Designing a nanobody against an SseB family protein

The target is an SseB family protein from an unclassified Saccharopolyspora, and the sequence here may be one domain of it.

Target sequence: MLVLAARRWQDAGGPPDPTLLLATLGRSTLHLPAEASTLLLGGREWLPVFSTRQRAADYAGAAGLAGADGTVDVVALPAKRLFEHYLPPDVGVVVDSGEQYRLVLAAAEVRDA

Starting nanobody, 120 residues: QVQLQESGGGLVQAGGSLRLSCAASGSSAKLIFAGWYRQAPGKQRELVAAILGNLITNYANSVKGRFTISRDNAANTVYLQMNSLKPEDTAVYYCNVDWQDPEGSIGDYWGQGTQVTVSS

Modelled complex:
Amino acid sequence: MLVLAARRWQDAGGPPDPTLLLATLGRSTLHLPAEASTLLLGGREWLPVFSTRQRAADYAGAAGLAGADGTVDVVALPAKRLFEHYLPPDVGVVVDSGEQYRLVLAAAEVRDA
Amino acid sequence: QVQLQESGGGLVQAGGSLRLSCAASGSSAKLIFAGWYRQAPGKQRELVAAILGNLITNYANSVKGRFTISRDNAANTVYLQMNSLKPEDTAVYYCNVDWQDPEGSIGDYWGQGTQVTVSS
């Protein structure tokens, strides 16, 4: 569902009102590495999160977060719980970093999801 | 089933310090998502501090610079170090975890609460 909404948003040229996309994100379960950290890009912090466990695992492996045995620990949380309780107020979100239909949400936009 | 045991509350003078502990027991789920909330009488519960993983912390503005959340995975325990305490910090403090069980379900678990009272 989230991947399809992101695809429709980008295929339409990112319409001015992303209300449906943000609502879909708010209903989604997001996956991330257990040893998550933020990225500093353009002077701002961004939390990488993923629509599927496999995408989170692929990211963690590429980021050097695999354990000594090569395993990657991935955790999941409803997006609303993550955004409302754990995400610092000045941190944005990147959903599915490294994929064609990735979503980049500034901190203010995360609060609207 | 996950059980949470809070400890470390009590009565303290303004300017003092307390350290709250929240020990988790039960399933083999990981303590990746954890936080502390507080509720004063007649008020709504509010987030005090939350931790995701080892490095991502979120604090209420009223406690930034005074409170520090941390996690000890070997002890399966989350801590809240509270320094420079003020009478306004008086509340029941609750530990909360978002626990993923082996079946992949996410559970929302709360402790019984521990009273913190800061006298002037």

The target site combines hydrophobic strand residues (Leu32, Val75, Leu77, Pro78), a helical stretch bearing Arg81, His85 and Tyr86, and loops carrying Ala34, Glu35, Asp73 and Pro88. At the start, the binder's Phe33 in CDR1 and Leu52 in CDR2 lie against the strands and helix, while its Asp98 and Asp108 in CDR3 pair with target Arg81.

Numbering runs sequentially along each chain rather than following an antibody scheme, and substitutions always refer to the binder. All structures and outcomes are computed predictions, so experiments could tell a different story.

Q: Is the N58Y, D108P variant predicted to be the better binder?

A: No, it is predicted to be far worse than the start, which stays. Binder Asn58 originally hydrogen-bonds to the backbone of target His85, and binder Asp108 forms a salt bridge with target Arg81. Proline removes that charge and restricts the backbone, but the variant cannot be placed reliably, so the cause is uncertain.

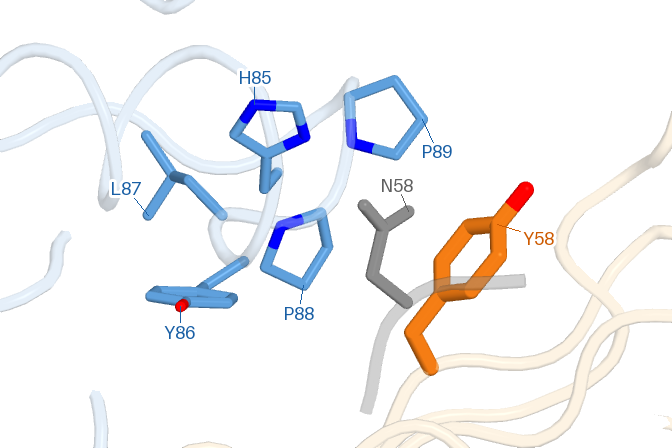
N58Y near target His85, Tyr86 and Pro88, with the old side chain gray, the new one orange and target residues blue. These views use one predicted model apiece and draw its polar contacts as dashes; some don't hold up in repeat predictions, and the text doesn't count them.

Q: Is predicted binding increased, decreased or unchanged by A34L and L52S?

A: Greatly decreased, so the start is kept. Binder Ala34 only grazes target Tyr86, whereas binder Leu52 rests against target Leu32 and Tyr86. No dependable complex emerges for the variant. A small, polar serine may cover this hydrophobic patch poorly, or the added leucine may crowd its neighbors.

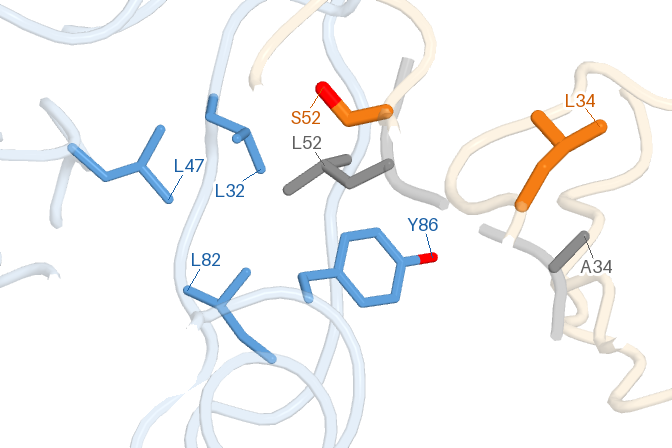
L52S and A34L with target Leu32, Leu47, Leu82 and Tyr86.

Q: If L52R and G53K go into the binder, is the modelled complex more or less stable?

A: Much less stable, and both are dropped. Positive charges replace the binder's hydrophobic Leu52 and its Gly53, which just brushes target Ala34. Burying them would plausibly be costly, though there is no trustworthy arrangement to inspect.

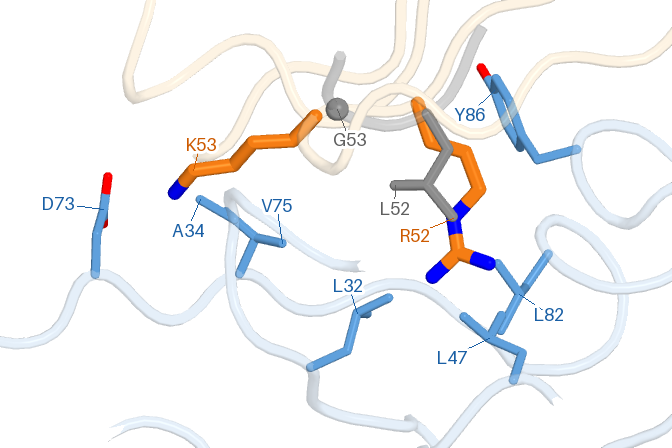
L52R and G53K laid onto the earlier design's pose, near target Leu32, Ala34, Val75 and Tyr86.

Q: What is expected to happen to binding when the binder carries T57L and D98N?

A: Predicted binding deteriorates sharply, and the start stands. Binder Thr57 hardly reaches target Pro88, but binder Asp98 pairs with target Arg81 and hydrogen-bonds to target Tyr86. Asparagine has a similar shape without the charge, a likely liability, although the variant's contacts remain unresolved.

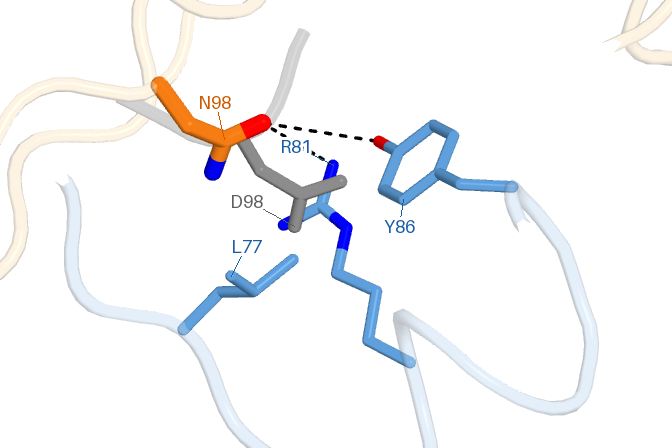
D98N with target Leu77, Arg81 and Tyr86.

Q: Is the L52E, D98L variant predicted to bind better?

A: No, it is predicted to be far worse and is discarded. An acid replaces the leucine beside target Leu32, and a leucine replaces the acid beside target Arg81. Both look chemically mismatched, but without a reliable structure neither can be singled out.

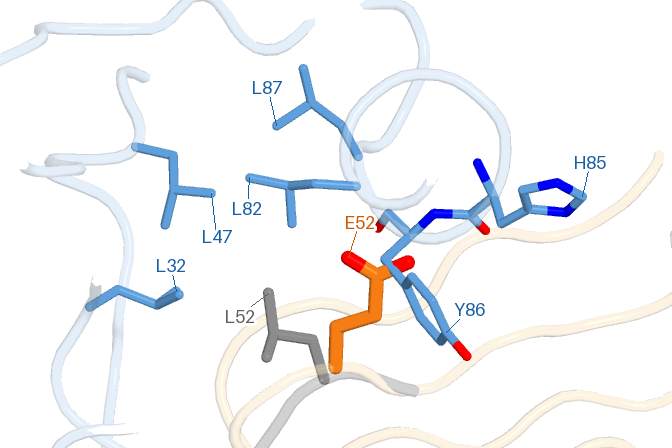
L52E laid onto the earlier design's pose, near target Leu32, Leu82 and Tyr86.

Q: Do K30R and L55H leave predicted binding increased, decreased or unchanged?

A: Increased, making this the best design so far. Binder Arg30 keeps the lysine's salt bridge to target Asp73. Binder His55 meets target Ser37, where leucine had no lasting contact, and binder Phe33 gains target Leu32. A more polar residue may suit the loop around that serine, though either substitution could be responsible.

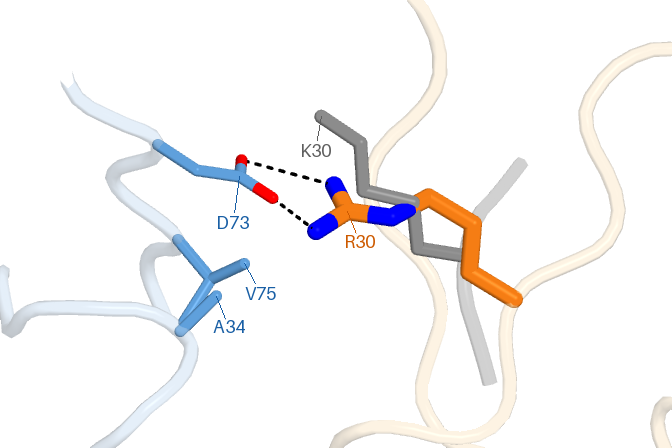
K30R with target Ala34, Asp73 and Val75.

Q: With L52I and D98S added, is the modelled complex more or less stable?

A: Much less stable, so neither is kept. Binder Ile52 trades target Leu32 for Leu77 and Leu82 while staying on Tyr86. Binder Ser98 loses the salt bridge to target Arg81 and the hydrogen bond to target Tyr86. New CDR2 hydrogen bonds to target Ala34 and Glu35 apparently cannot compensate.

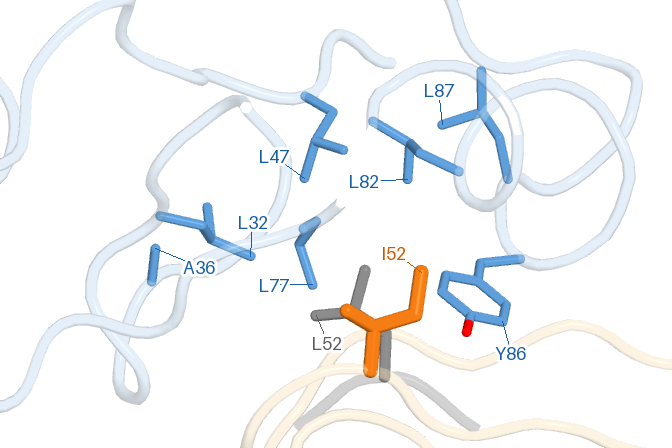
L52I with target Leu32, Leu77, Leu82 and Tyr86.

Q: What happens to predicted binding with R30L and F33Y?

A: It deteriorates sharply, and the pair is dropped. Binder Leu30 touches target Val75 but cannot form the salt bridge to target Asp73. Binder Phe33 spans target Leu32, Val75, Leu77 and Tyr86, whereas tyrosine retains only Tyr86. The lost charge pair and thinner packing may both matter.

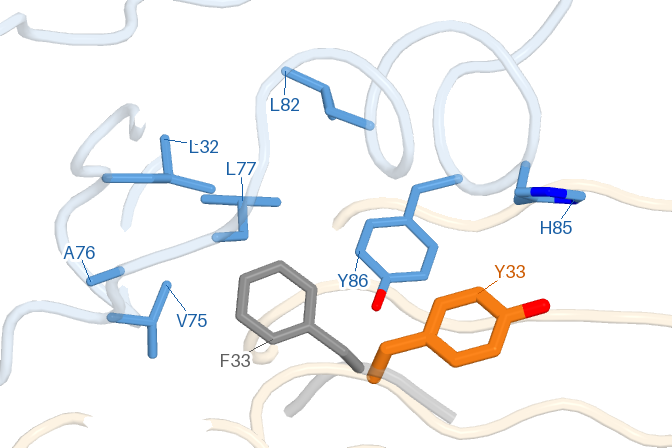
F33Y with target Leu32, Val75, Leu77 and Tyr86.

Q: Is the A34M, D108S variant predicted to be the better binder?

A: No, it is predicted to be comparable, and the best design so far stays. Binder position 34 only grazes target Tyr86 with either side chain. Binder Asp108 already makes little contact with target Arg81 in this design, as does serine, suggesting that its charge is dispensable.

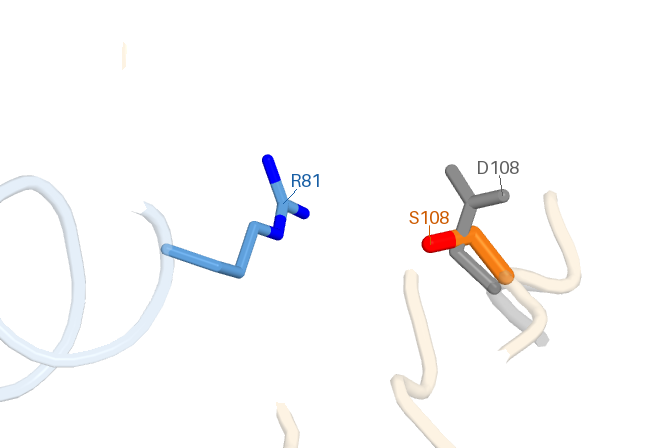
D108S with target Arg81.

Q: Is predicted binding increased, decreased or unchanged by D98V and I106E?

A: Decreased, so both are set aside. Binder Val98 still touches target Leu77 but gives up the polar links to target Arg81 and Tyr86. Binder Ile106 lies along target Ala76, Leu77 and Pro78, while glutamate finds no consistent partner, perhaps because this stretch is nonpolar.

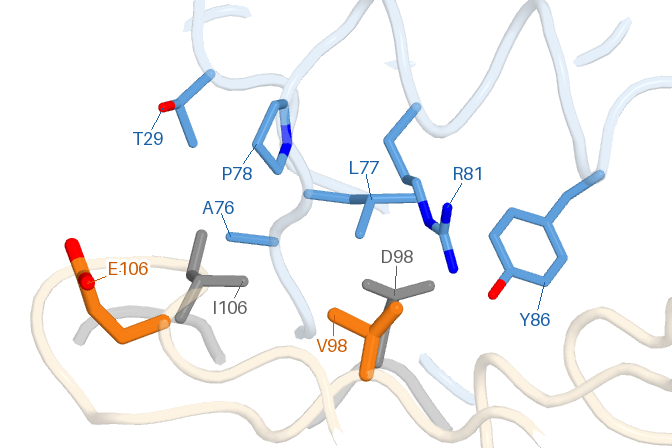
D98V and I106E with target Leu77, Pro78, Arg81 and Tyr86.

Q: If A50V and D98E go in, is the modelled complex more or less stable?

A: Less stable, and neither carries forward. Binder Val50 stays on target Tyr86, and binder Glu98 preserves the aspartate's interactions. Nearby, however, binder Asn96 loses its hydrogen bond to target Arg81, and packing on target Leu32 and His85 thins. The larger side chains may push their neighbors out of place.

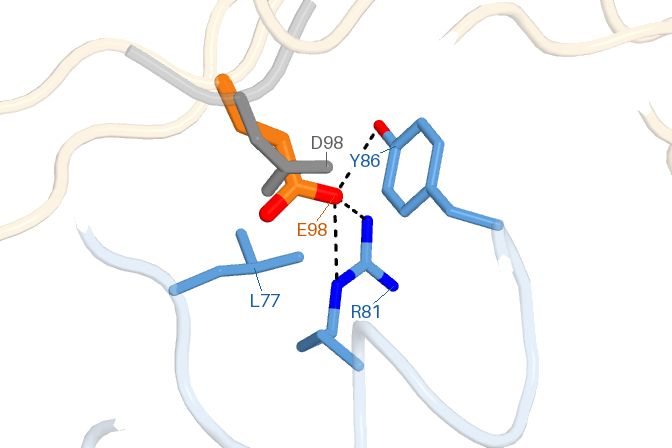
D98E with target Leu77, Arg81 and Tyr86.

Q: What is expected to happen to binding with N58P and I106Q?

A: Predicted binding falls steeply, and the variant is discarded. Binder Pro58 still touches target Pro88 but cannot donate asparagine's hydrogen bond to the target His85 backbone. Binder Gln106 merely skims target Pro78, giving up isoleucine's broader packing. The nanobody also shifts, possibly because both holds loosen together.

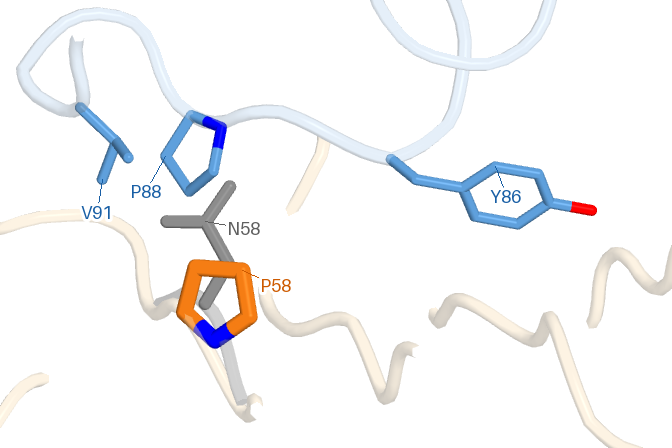
N58P with target Tyr86, Pro88 and Val91, the old binder laid onto the new pose.

Q: Is the F33Y, N54R variant predicted to bind better?

A: Yes, it is predicted better and becomes the best design so far. Binder Asn54 scarcely reaches target Glu35, but arginine forms salt bridges with target Glu35 and Asp73, plus a backbone hydrogen bond with target Ala34. The nanobody shifts, its Tyr33 leaving the strands to rest on target His85 and Tyr86 as its Tyr37 releases that histidine. Since F33Y fares badly alongside R30L, the arginine's match to the acidic loops is the likelier benefit, though it is not tested alone.

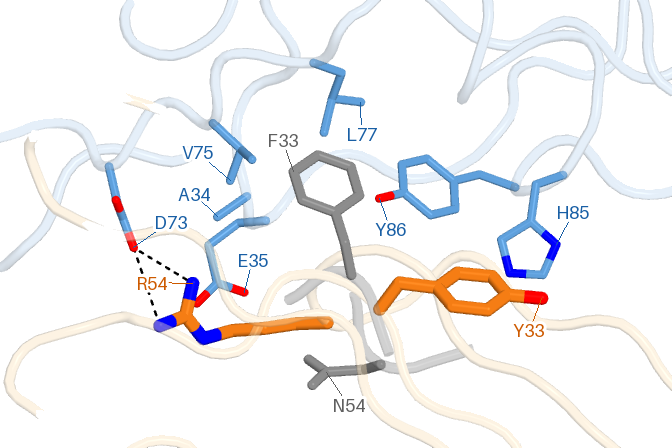
F33Y and N54R with target Glu35, Asp73, His85 and Tyr86.

Q: Do Y33I and H55Y leave predicted binding increased, decreased or unchanged?

A: Decreased, so the binder keeps Tyr33 and His55. Its Ile33 reaches target Val75 and Leu77 but leaves His85, and its Tyr55 touches target Glu35 without histidine's hydrogen bond. The nanobody moves and its Arg54 loses the salt bridge to target Asp73, so a poorer fit to the acidic loops may explain the decline.

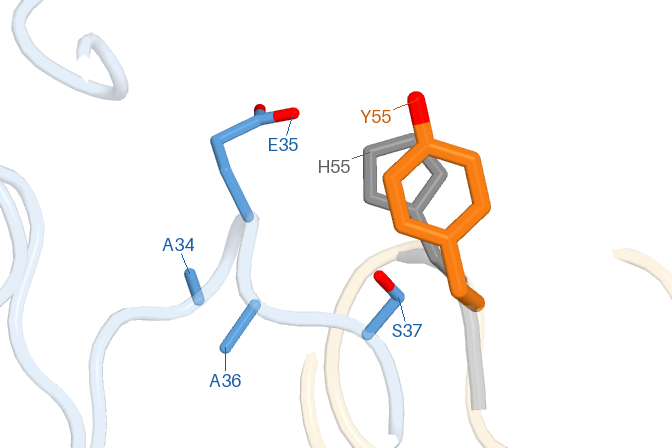
H55Y with target Ala34, Glu35, Ala36 and Ser37.

Q: If G53L and D108S go in, is the modelled complex more or less stable?

A: More stable, and this is now the best design so far. Where glycine only brushes target Ala34, binder Leu53 nestles against target Leu32, Ala34 and Val75, taking over contacts from binder Ile32 and Leu52. Binder position 108 remains marginal to target Arg81. D108S also appears in an earlier variant with a level outcome, so the new hydrophobic packing probably drives the gain.

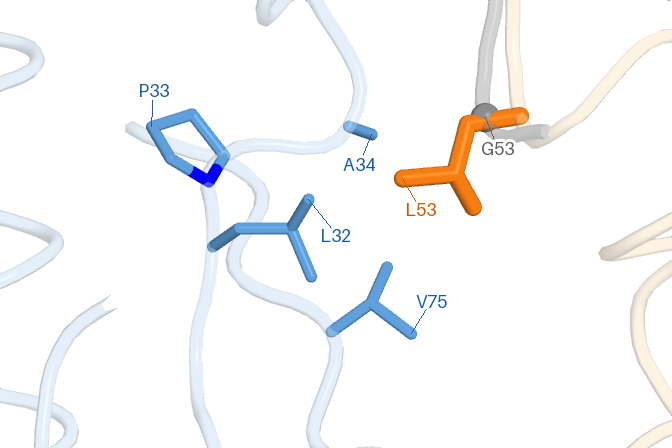
G53L with target Leu32, Pro33, Ala34 and Val75.

Q: What happens to predicted binding when the binder carries D98Y and I106Y?

A: It deteriorates, and both are dropped. Binder Tyr106 extends beyond isoleucine's contact with target Pro78 and hydrogen-bonds to the target Ala76 backbone, a bond binder Gln100 loses. Binder Tyr98 leans on target Arg81 and Tyr86 without the salt bridge or hydrogen bond. Extra packing seems a poor exchange for those polar links.

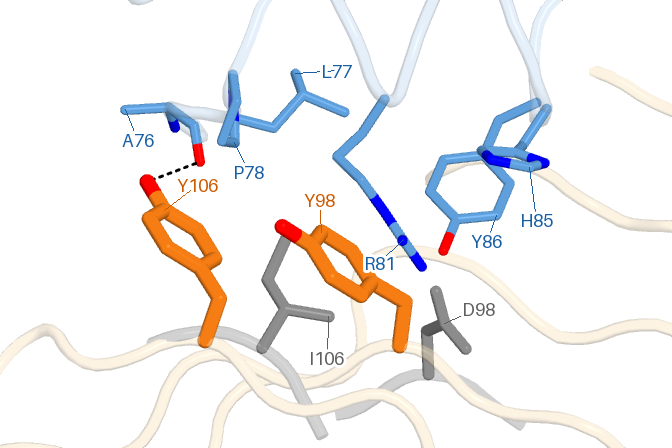
D98Y and I106Y with target Ala76, Pro78, Arg81 and Tyr86.

Q: Is the Y33I, D98Q variant predicted to be the better binder?

A: No, it is predicted to be far worse and is not kept. Binder Ile33 and Gln98 both touch target Tyr86, but the former loses target His85 and the latter loses aspartate's salt bridge and hydrogen bond. This again suggests that a neutral amide cannot stand in for the acid.

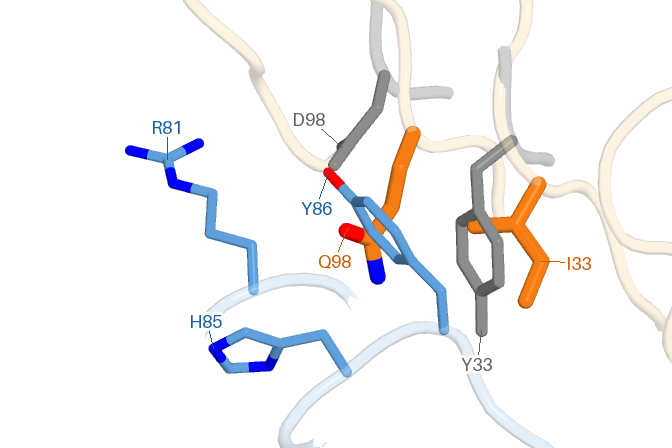
D98Q and Y33I with target Arg81, His85 and Tyr86.

Q: Is predicted binding increased, decreased or unchanged by L52V and T57F?

A: About unchanged, so the best design so far stays. Binder Val52 keeps leucine's contact with target Tyr86, and binder Phe57, like threonine, hardly meets target Pro88. A smaller hydrophobic residue seems sufficient at 52, perhaps because binder Leu53 now covers target Leu32.

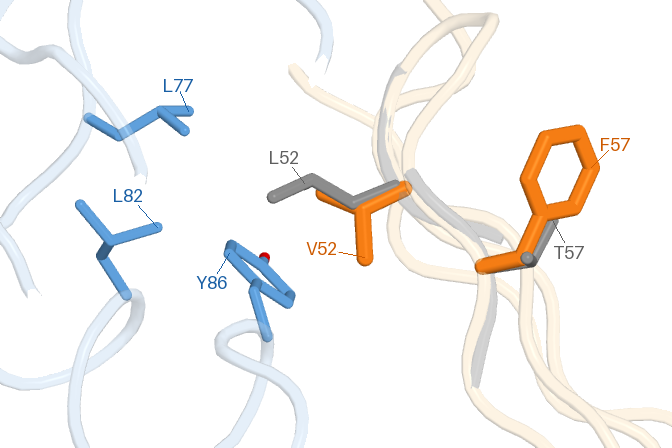
L52V and T57F with target Leu77, Leu82 and Tyr86.

The best design overall carries K30R, F33Y, G53L, N54R, L55H and D108S. It is predicted to bind far better than the start, and its interface is modelled with confidence.

Final sequence: QVQLQESGGGLVQAGGSLRLSCAASGSSARLIYAGWYRQAPGKQRELVAAILLRHITNYANSVKGRFTISRDNAANTVYLQMNSLKPEDTAVYYCNVDWQDPEGSIGSYWGQGTQVTVSS

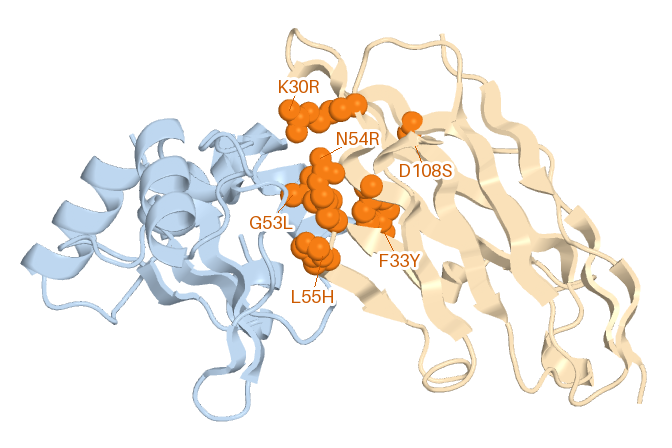
The whole final complex, with the target pale blue, the binder pale orange and side chains that differ from the start as orange spheres.

What this target wants must be inferred from paired substitutions, but the predictions consistently favor aspartate at binder position 98, facing target Arg81 and Tyr86. Every variant that replaces it fares worse, even with glutamate. They also favor binder Arg30, Arg54 and His55 opposite the target's acidic Asp73 and Glu35, supplying positive charge and hydrogen bonding.

Between these polar anchors, the predictions favor hydrophobic cover: binder Leu53 on target Leu32, Ala34 and Val75, leucine or valine at binder position 52 on target Tyr86, and an aromatic ring at binder position 33 against the helix. Binder Ile106 on target Pro78, and binder Ile56 and Asn58 on target Pro88, round out the surface. Binder positions 34, 57 and 108 make little contact and tolerate some changes. The changes to avoid, on these predictions, are polar or charged residues at binder positions 52 and 106, the paired changes that introduce proline at 58 or 108, and removal of the charge at 30 or 98.